# Nanobody substitutions against a bacterial OB-fold protein

The target, a bacterial OB-fold domain-containing protein, has the sequence: MPAEDSAEKPLIQLREILSQTAEKGDATISGVVIKRISPGNYLIHDGTGTLEVDIPHHKLPPGGLLPHTPIRLQGVIQHDGNESLEIDVDTIHWSF

The starting nanobody (VHH) has the sequence: QVQLQESGGGLVQAGGSLTLSCAVSGLTFSINAIGWFRQAPGKEREFVAAINWSSGSTYYTDSVKGRFTISRDNAKNTVFLQMNSLKPEDTAVYYCAADLHVGKSPVDNEVYYIYWGQGTQVTVSS

Structure prediction before any mutation:
Amino acid sequence: MPAEDSAEKPLIQLREILSQTAEKGDATISGVVIKRISPGNYLIHDGTGTLEVDIPHHKLPPGGLLPHTPIRLQGVIQHDGNESLEIDVDTIHWSF
Amino acid sequence: QVQLQESGGGLVQAGGSLTLSCAVSGLTFSINAIGWFRQAPGKEREFVAAINWSSGSTYYTDSVKGRFTISRDNAKNTVFLQMNSLKPEDTAVYYCAADLHVGKSPVDNEVYYIYWGQGTQVTVSS
Repeated sequence: MPAEDSAEKPLIQLREILSQTAEKGDATISGVVIKRISPGNYLIHDGTGTLEVDIPHHKLPPGGLLPHTPIRLQGVIQHDGNESLEIDVDTIHWSF
Repeated sequence: QVQLQESGGGLVQAGGSLTLSCAVSGLTFSINAIGWFRQAPGKEREFVAAINWSSGSTYYTDSVKGRFTISRDNAKNTVFLQMNSLKPEDTAVYYCAADLHVGKSPVDNEVYYIYWGQGTQVTVSS
């Protein structure tokens, strides 16, 4: 079975979204958990920026994710209405 | 890495004015917002004002509206907090901080600010 990487979307940095230079389309963000903001809601840092993600409770381990846990986000880069690029995260993985 | 350095604090009489500066360096990164927070003795740190880096939109806590103005000088990578009509209750250590969050985030919530300056003391005497 090929590794996940053979089917993965392009790796991008959060600064590319902040600076509005990222290409629209499929994307992967690789980073770490910084902290839990609220139940199921986490702040992720990839070294260039931060992103808030919501993880359904049933997918979380007991006690949630710890700071510094490696995490991989997959989604689609698109415009939020008329203005800013954003990423719409659809897959979150932290066991790699 | 983003580095922040505040300056301009000091002692001032009630009714007076001060201008705080926040020098921002390490700008190989993009920034969402720069915020000012303050912490009075024995109190929790609180939001004062913020400026969105790209749009220039400004935000203020209610107690400083009409008295404080946040602005930026892009040529020098400096953010200013002009403080007028100062009151003794404005006495605090003032911190500037950087928010690098992608997407919508409350600019008044310190949880999203990950780089912080060392702080500058403002003391307003009656």

The site spans a target helix (Leu14, Arg15, Ile17, Leu18, Ser19), strands (Lys35, Ile37, Leu43, His45, Thr50, Leu51, Glu52) and a loop (Gly47, Thr48, Gly49). The binder's CDR1 lies against the helix, while CDR3 pairs with the strand at target Thr50 and reaches to either side. Residues are numbered sequentially along each chain, without an antibody numbering scheme.

All structures and binding effects here come from computation, not measurement. Each variant is built from and compared with the parent, the best design up to that point.

## 1. Phe29Ser, Ser30Tyr, Tyr112Gly

In this binder, Phe29Ser, Ser30Tyr and Tyr112Gly sharply reduce predicted binding, and no reliable pose emerges. In the parent's CDR1, Phe29 packs against target Arg15 and Thr48, and Ser30 against target Leu18. In CDR3, Tyr112 covers target Ile37 and Leu43 and hydrogen-bonds to target Glu52. Glycine can supply neither that surface nor that bond, a plausible cause of the decline, although the CDR1 changes may contribute.

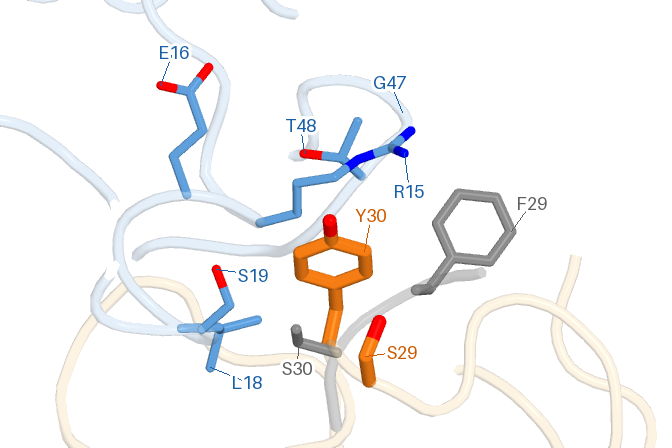
Ser30Tyr and Phe29Ser are overlaid on the parent's pose near target Arg15, Leu18 and Thr48, with old side chains gray, new ones orange and target residues blue. Each close-up shows one of several predicted models, with close polar atoms joined by dashes; a bond that most other predictions lack is treated as absent in the text.

## 2. Phe29Asn, Val102Ser, Val111Ala

In the Phe29Asn, Val102Ser, Val111Ala variant, the modelled interaction is greatly weakened, leaving the pose uncertain. The parent's Val102, in CDR3, sits among target Leu14, Ile17, Leu18 and Leu51 while its backbone bonds to that of target Thr50. Serine is probably too small and polar for this hydrophobic pocket. The other substitutions also remove nonpolar surface, including part of the binder's Val111, which rests on target Ile37.

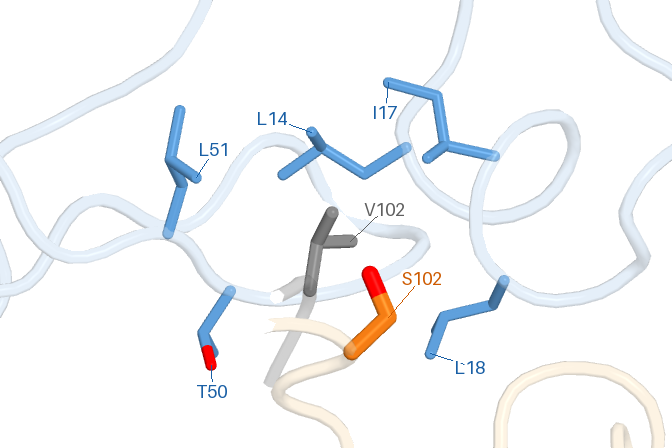
Val102Ser is overlaid on the parent's pose among target Leu14, Ile17, Leu18 and Leu51.

## 3. Thr28Tyr, Phe29Lys, Val102Tyr

The predicted affinity conferred by Thr28Tyr, Phe29Lys and Val102Tyr trails the parent's by far, with no dependable pose. The binder's Thr28 only grazes target Arg15, but lysine at 29 would bring a positive charge close to that arginine. Tyrosine at 102 may overfill the pocket that valine occupies. Repulsion and crowding are both reasonable explanations, and this variant cannot separate them.

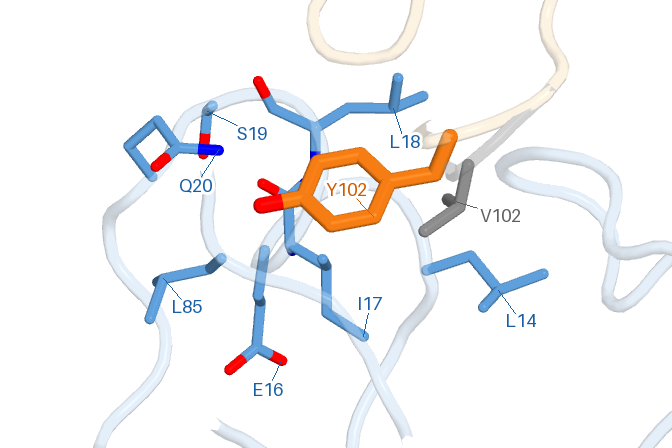
Val102Tyr is overlaid on the parent's pose beside target Leu14, Ile17 and Leu18.

## 4. Phe29Ser, Ser30Gly, Lys104Pro

In this binder, Phe29Ser, Ser30Gly and Lys104Pro boost predicted binding, and the variant becomes the parent. Ser29 and Gly30 merely brush target Ser19 and Leu18, respectively, and Pro104 in CDR3 loses lysine's marginal contact with target Asp80.

Other binder residues adjust: Leu27 now packs on target Arg15, Leu100 moves from target Gly49 to Leu18, and His101 rearranges its hydrogen bonds, losing one to target Glu52. Smaller CDR1 residues may let the helix settle closer, and proline may stiffen CDR3. Evidently Phe29 is dispensable, so its loss is unlikely to be the whole explanation for the earlier declines.

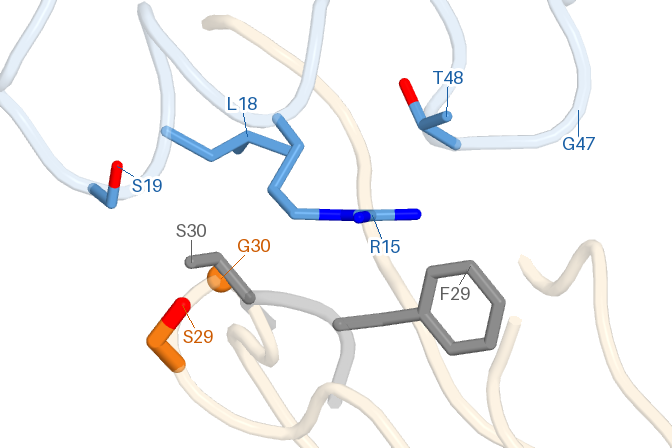
Ser30Gly and Phe29Ser are shown near target Arg15, Leu18, Ser19 and Thr48.

## 5. Leu27Val, Gly30Ser, Val111Thr

In the Leu27Val, Gly30Ser, Val111Thr variant, the predicted interaction is weakened. The shorter Val27 scarcely reaches target Arg15. The more polar Thr111 keeps valine's contact with target Lys35 but loses target Leu43. Ser30 gains packing on target Arg15 and Leu18, while the binder's Leu100 leaves Leu18. A side chain at 30 may therefore displace a more useful contact.

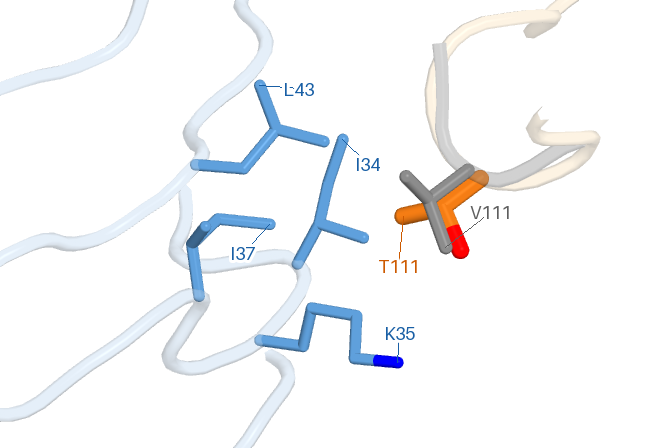
Val111Thr is shown beside target Lys35, Ile37 and Leu43.

## 6. Gly30Phe, Val111Ile, Tyr115Asp

The affinity expected from Gly30Phe, Val111Ile and Tyr115Asp falls far below the parent's, and the binder cannot be placed with confidence. Isoleucine is a conservative replacement for Val111 against target Lys35 and Leu43. The other changes are more drastic: phenylalanine adds a ring where glycine lay close to target Leu18, and aspartate replaces a CDR3 tyrosine that hydrogen-bonds to the backbone of target Gly47. Crowding at 30 is one possible cause.

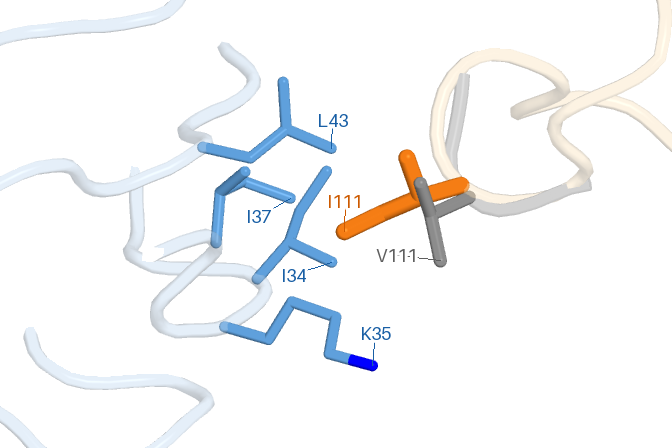
Val111Ile is overlaid on the parent's pose near target Lys35, Ile37 and Leu43.

## 7. Ser29Ile, Asn32Arg, Tyr112Phe

In this binder, Ser29Ile, Asn32Arg and Tyr112Phe greatly reduce predicted binding. Ile29 packs on target Ser19, whereas Arg32 in CDR1 loses asparagine's faint contact with target Leu18. Phe112 stays on target Leu43 but, lacking a hydroxyl, cannot hydrogen-bond to target Glu52.

The binder's Ser105 and Val102 backbone bond to that glutamate instead, while Val102 loses target Leu14, and Ile114 loses target His45 and Gly47. This suggests that the tyrosine hydroxyl helps position the whole loop, though it is not tested alone.

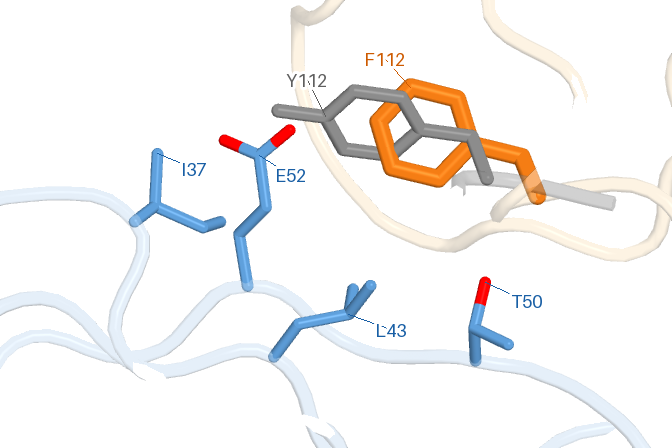
Tyr112Phe is shown with target Ile37, Leu43, Thr50 and Glu52.

## 8. Asn32Asp, Leu100Gln, Tyr115Asp

In the Asn32Asp, Leu100Gln, Tyr115Asp variant, the computed interaction is much weaker and yields no trustworthy pose. The parent's Leu100 packs on target Leu18 and pairs its backbone with target Thr50. Glutamine could keep the pairing but would put a polar amide against leucine. The aspartates add charges near target Leu18 and Gly47, where shedding water may also be costly.

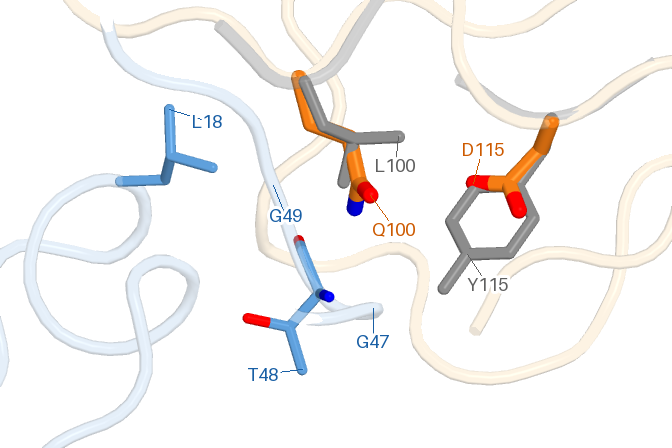
Leu100Gln and Tyr115Asp are overlaid on the parent's pose near target Leu18, Gly47, Thr48 and Gly49.

## 9. Leu27Asn, Ser54Arg, Ser105Arg, Ile114Tyr

The predicted affinity conferred by Leu27Asn, Ser54Arg, Ser105Arg and Ile114Tyr exceeds that of the parent, and all four are carried forward. Like isoleucine, Tyr114 packs on target His45, Gly47 and Thr50, but it adds a hydrogen bond to His45. A flat ring with a polar tip seems suited to this surface.

At target Arg15, the binder's Asn27 trades packing for a backbone hydrogen bond, Ser29 adds another, and Leu100 gains contact. Arg54 in CDR2 only skims target Leu18, and Arg105 in CDR3 has no stable partner. The changes around target His45 and Arg15 probably outweigh small losses at the binder's His101 and Val111.

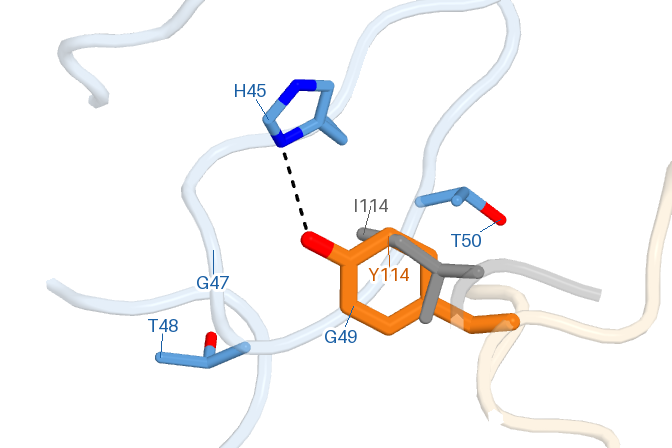
Ile114Tyr is shown against target His45, Gly47, Thr48, Gly49 and Thr50.

## 10. Asn27Thr, Leu100Glu, Tyr115Phe

In this binder, Asn27Thr, Leu100Glu and Tyr115Phe severely reduce predicted binding, and no convincing pose remains. The parent's Leu100 packs on target Arg15 and Leu18. Glutamate might pair with the arginine, but it would also press a charge against the leucine, probably a poor exchange. Phe115 cannot make tyrosine's bond to target Gly47, and Thr27 may disturb the backbone bond to target Arg15.

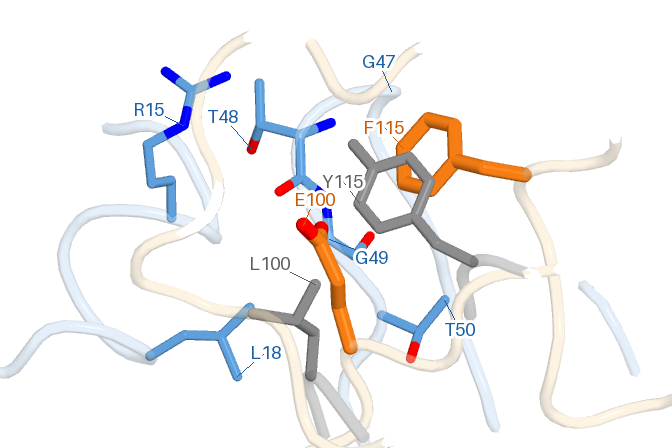
Leu100Glu and Tyr115Phe are shown near target Arg15, Leu18, Gly47 and Thr50.

## 11. Gly30Tyr, Arg54Tyr, His101Asn, Tyr115Leu

In the Gly30Tyr, Arg54Tyr, His101Asn, Tyr115Leu variant, the predicted interaction is greatly weakened and the pose is unresolved. The parent's His101 hydrogen-bonds to target Thr50 and lies along target Thr50, Leu51 and Glu52. Asparagine can form hydrogen bonds but offers less surface. Tyrosines at 30 and 54 add bulk near the target helix, and Leu115 forfeits the bond to target Gly47, so several causes are possible.

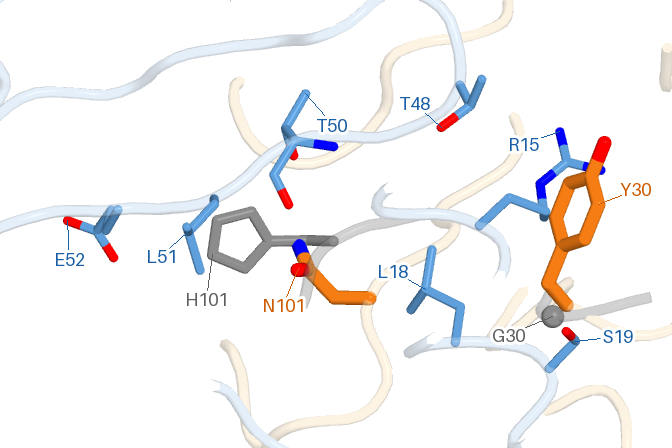
His101Asn and Gly30Tyr are overlaid on the parent's pose near target Arg15, Leu18, Thr50 and Glu52.

## 12. Thr28Ile, Asn52Gly, Tyr115Ile

The modelled affinity conferred by Thr28Ile, Asn52Gly and Tyr115Ile surpasses the parent's, making this the new parent. None of the new residues, in CDR1, CDR2 and CDR3 respectively, touches the target consistently. The bond from position 115 to target Gly47 disappears. At target Arg15, the binder's Asn27 now packs, but both CDR1 backbone bonds and the Leu100 contact are lost.

The contacts do not explain the gain. They do show that the Gly47 bond is expendable, so its loss is a weak explanation for variants 6, 8, 10 and 11.

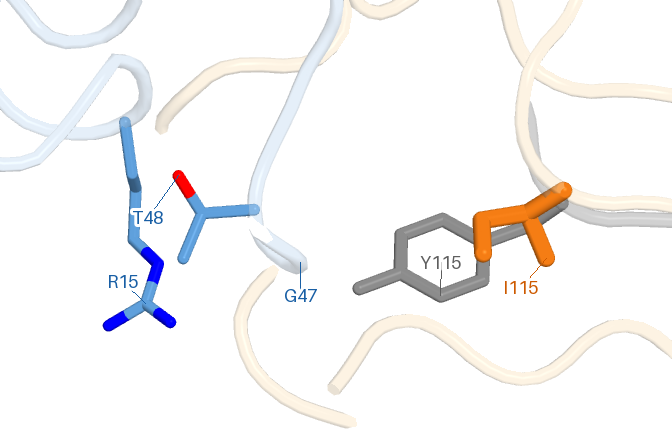
Tyr115Ile is shown near target Arg15, Gly47 and Thr48.

## 13. Ser29Asp, Gly30Pro, Leu100Tyr

In this binder, Ser29Asp, Gly30Pro and Leu100Tyr reduce predicted binding. Asp29 remains marginal, and Tyr100 preserves both the packing on target Leu18 and the backbone bond to target Thr50. Pro30 packs on target Arg15 and Leu18, but the binder's Asn27 loses Arg15. As in variant 5, added contact at 30 accompanies a loss nearby, suggesting that this position is best left without a side chain.

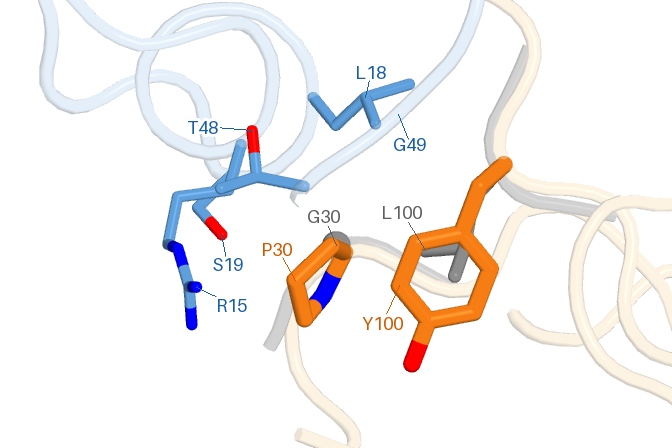
Leu100Tyr and Gly30Pro are shown beside target Arg15, Leu18 and Ser19.

## 14. Asn27Leu, His101Ala, Val111Ala, Tyr114Ile

In the Asn27Leu, His101Ala, Val111Ala, Tyr114Ile variant, the computed interaction is far weaker, with no reliable pose. Ile114 gives up the hydrogen bond to target His45, but both it and Leu27 appeared in earlier parents. Val111 now makes only light contacts. Suspicion therefore falls on Ala101, which removes the ring lying along target Thr50 to Glu52, although the losses may accumulate.

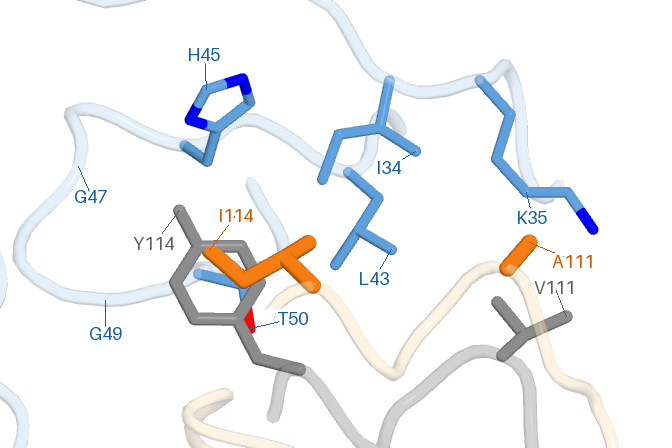
Tyr114Ile and Val111Ala are shown near target Lys35, Leu43, His45 and Thr50.

## 15. Gly30Phe, Val102Thr, Tyr112Ile, Tyr114Gln

The predicted affinity conferred by Gly30Phe, Val102Thr, Tyr112Ile and Tyr114Gln lags far behind the parent's, and the pose is again uncertain. Threonine matches valine's shape but brings a hydroxyl into the pocket at target Leu14, Ile17, Leu18 and Leu51. Ile112 cannot bond to target Glu52, Gln114 lacks the ring that covers target His45 and the adjoining loop, and Phe30 may crowd the helix. Any of these could contribute.

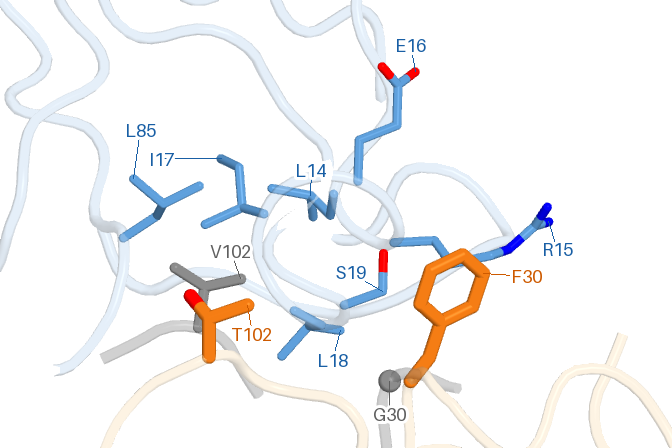
Val102Thr and Gly30Phe are overlaid on the parent's pose near target Leu14, Arg15, Ile17 and Leu18.

## 16. Asn27Leu, Val111Glu, Tyr114Ile, Ile115Tyr

In this binder, Asn27Leu, Val111Glu, Tyr114Ile and Ile115Tyr strongly reduce predicted binding, and the pose shifts. Leu27 loses target Arg15, Tyr115 finds no steady partner, and Ile114 leaves target His45 and the loop for Lys35. Glu111 hardly touches target Lys35 despite their opposite charges. Since the other three residues coexisted in earlier parents, glutamate near target Ile37 and Leu43 is a plausible, unproven cause.

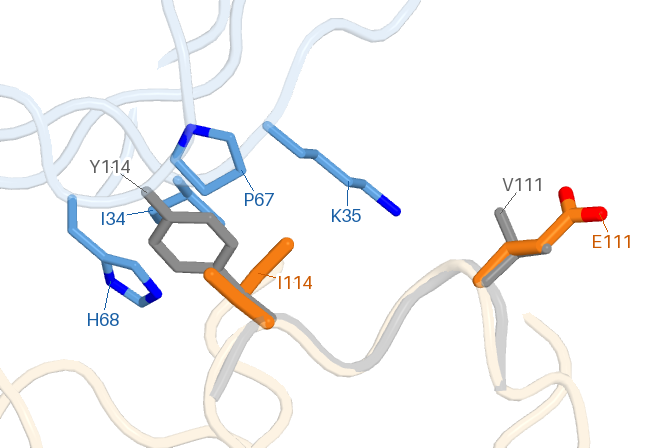
Tyr114Ile and Val111Glu are shown near target Lys35, Pro67 and His68, with the parent overlaid on the new pose.

## The resulting design

Variant 12 is the best overall, combining its own substitutions with those of variants 4 and 9. It is predicted to bind far better than the starting nanobody, through a confidently modelled interface.

Its sequence is: QVQLQESGGGLVQAGGSLTLSCAVSGNISGINAIGWFRQAPGKEREFVAAIGWRSGSTYYTDSVKGRFTISRDNAKNTVFLQMNSLKPEDTAVYYCAADLHVGPRPVDNEVYYYIWGQGTQVTVSS

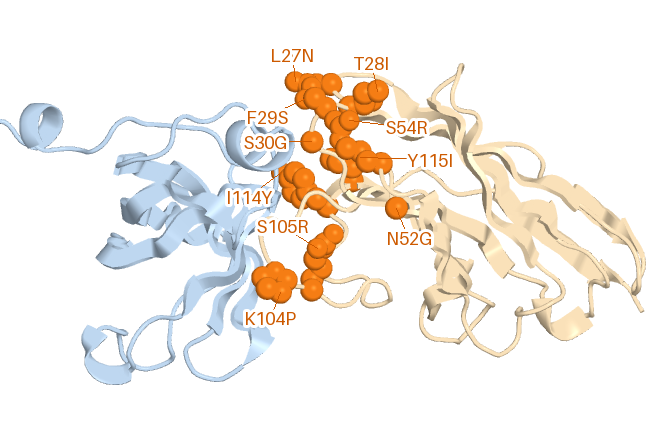
The final complex is shown with the target pale blue, the binder pale orange and side chains that differ from the start as orange spheres.

## What the target wants

The predictions favor an interface carried by CDR3, with the backbones of binder positions 100 and 102 bonded to target Thr50. Position 100 suits leucine against target Leu18, and 102 suits a compact hydrophobe, valine, among target Leu14, Ile17, Leu18 and Leu51. Histidine at 101 supplies packing and a hydrogen bond along the strand. Tyrosines at 112 and 114 combine broad packing with hydrogen bonds to target Glu52 and His45, respectively. In CDR1, the favored arrangement has Asn27 against target Arg15, followed by small residues at 29 and 30.

The predictions argue against polar replacements at binder positions 100, 102 and 111, bulk at 30 or 102, and loss of the His101 ring or Tyr112 hydroxyl. Because every variant changes several residues, these preferences remain inferences from combinations.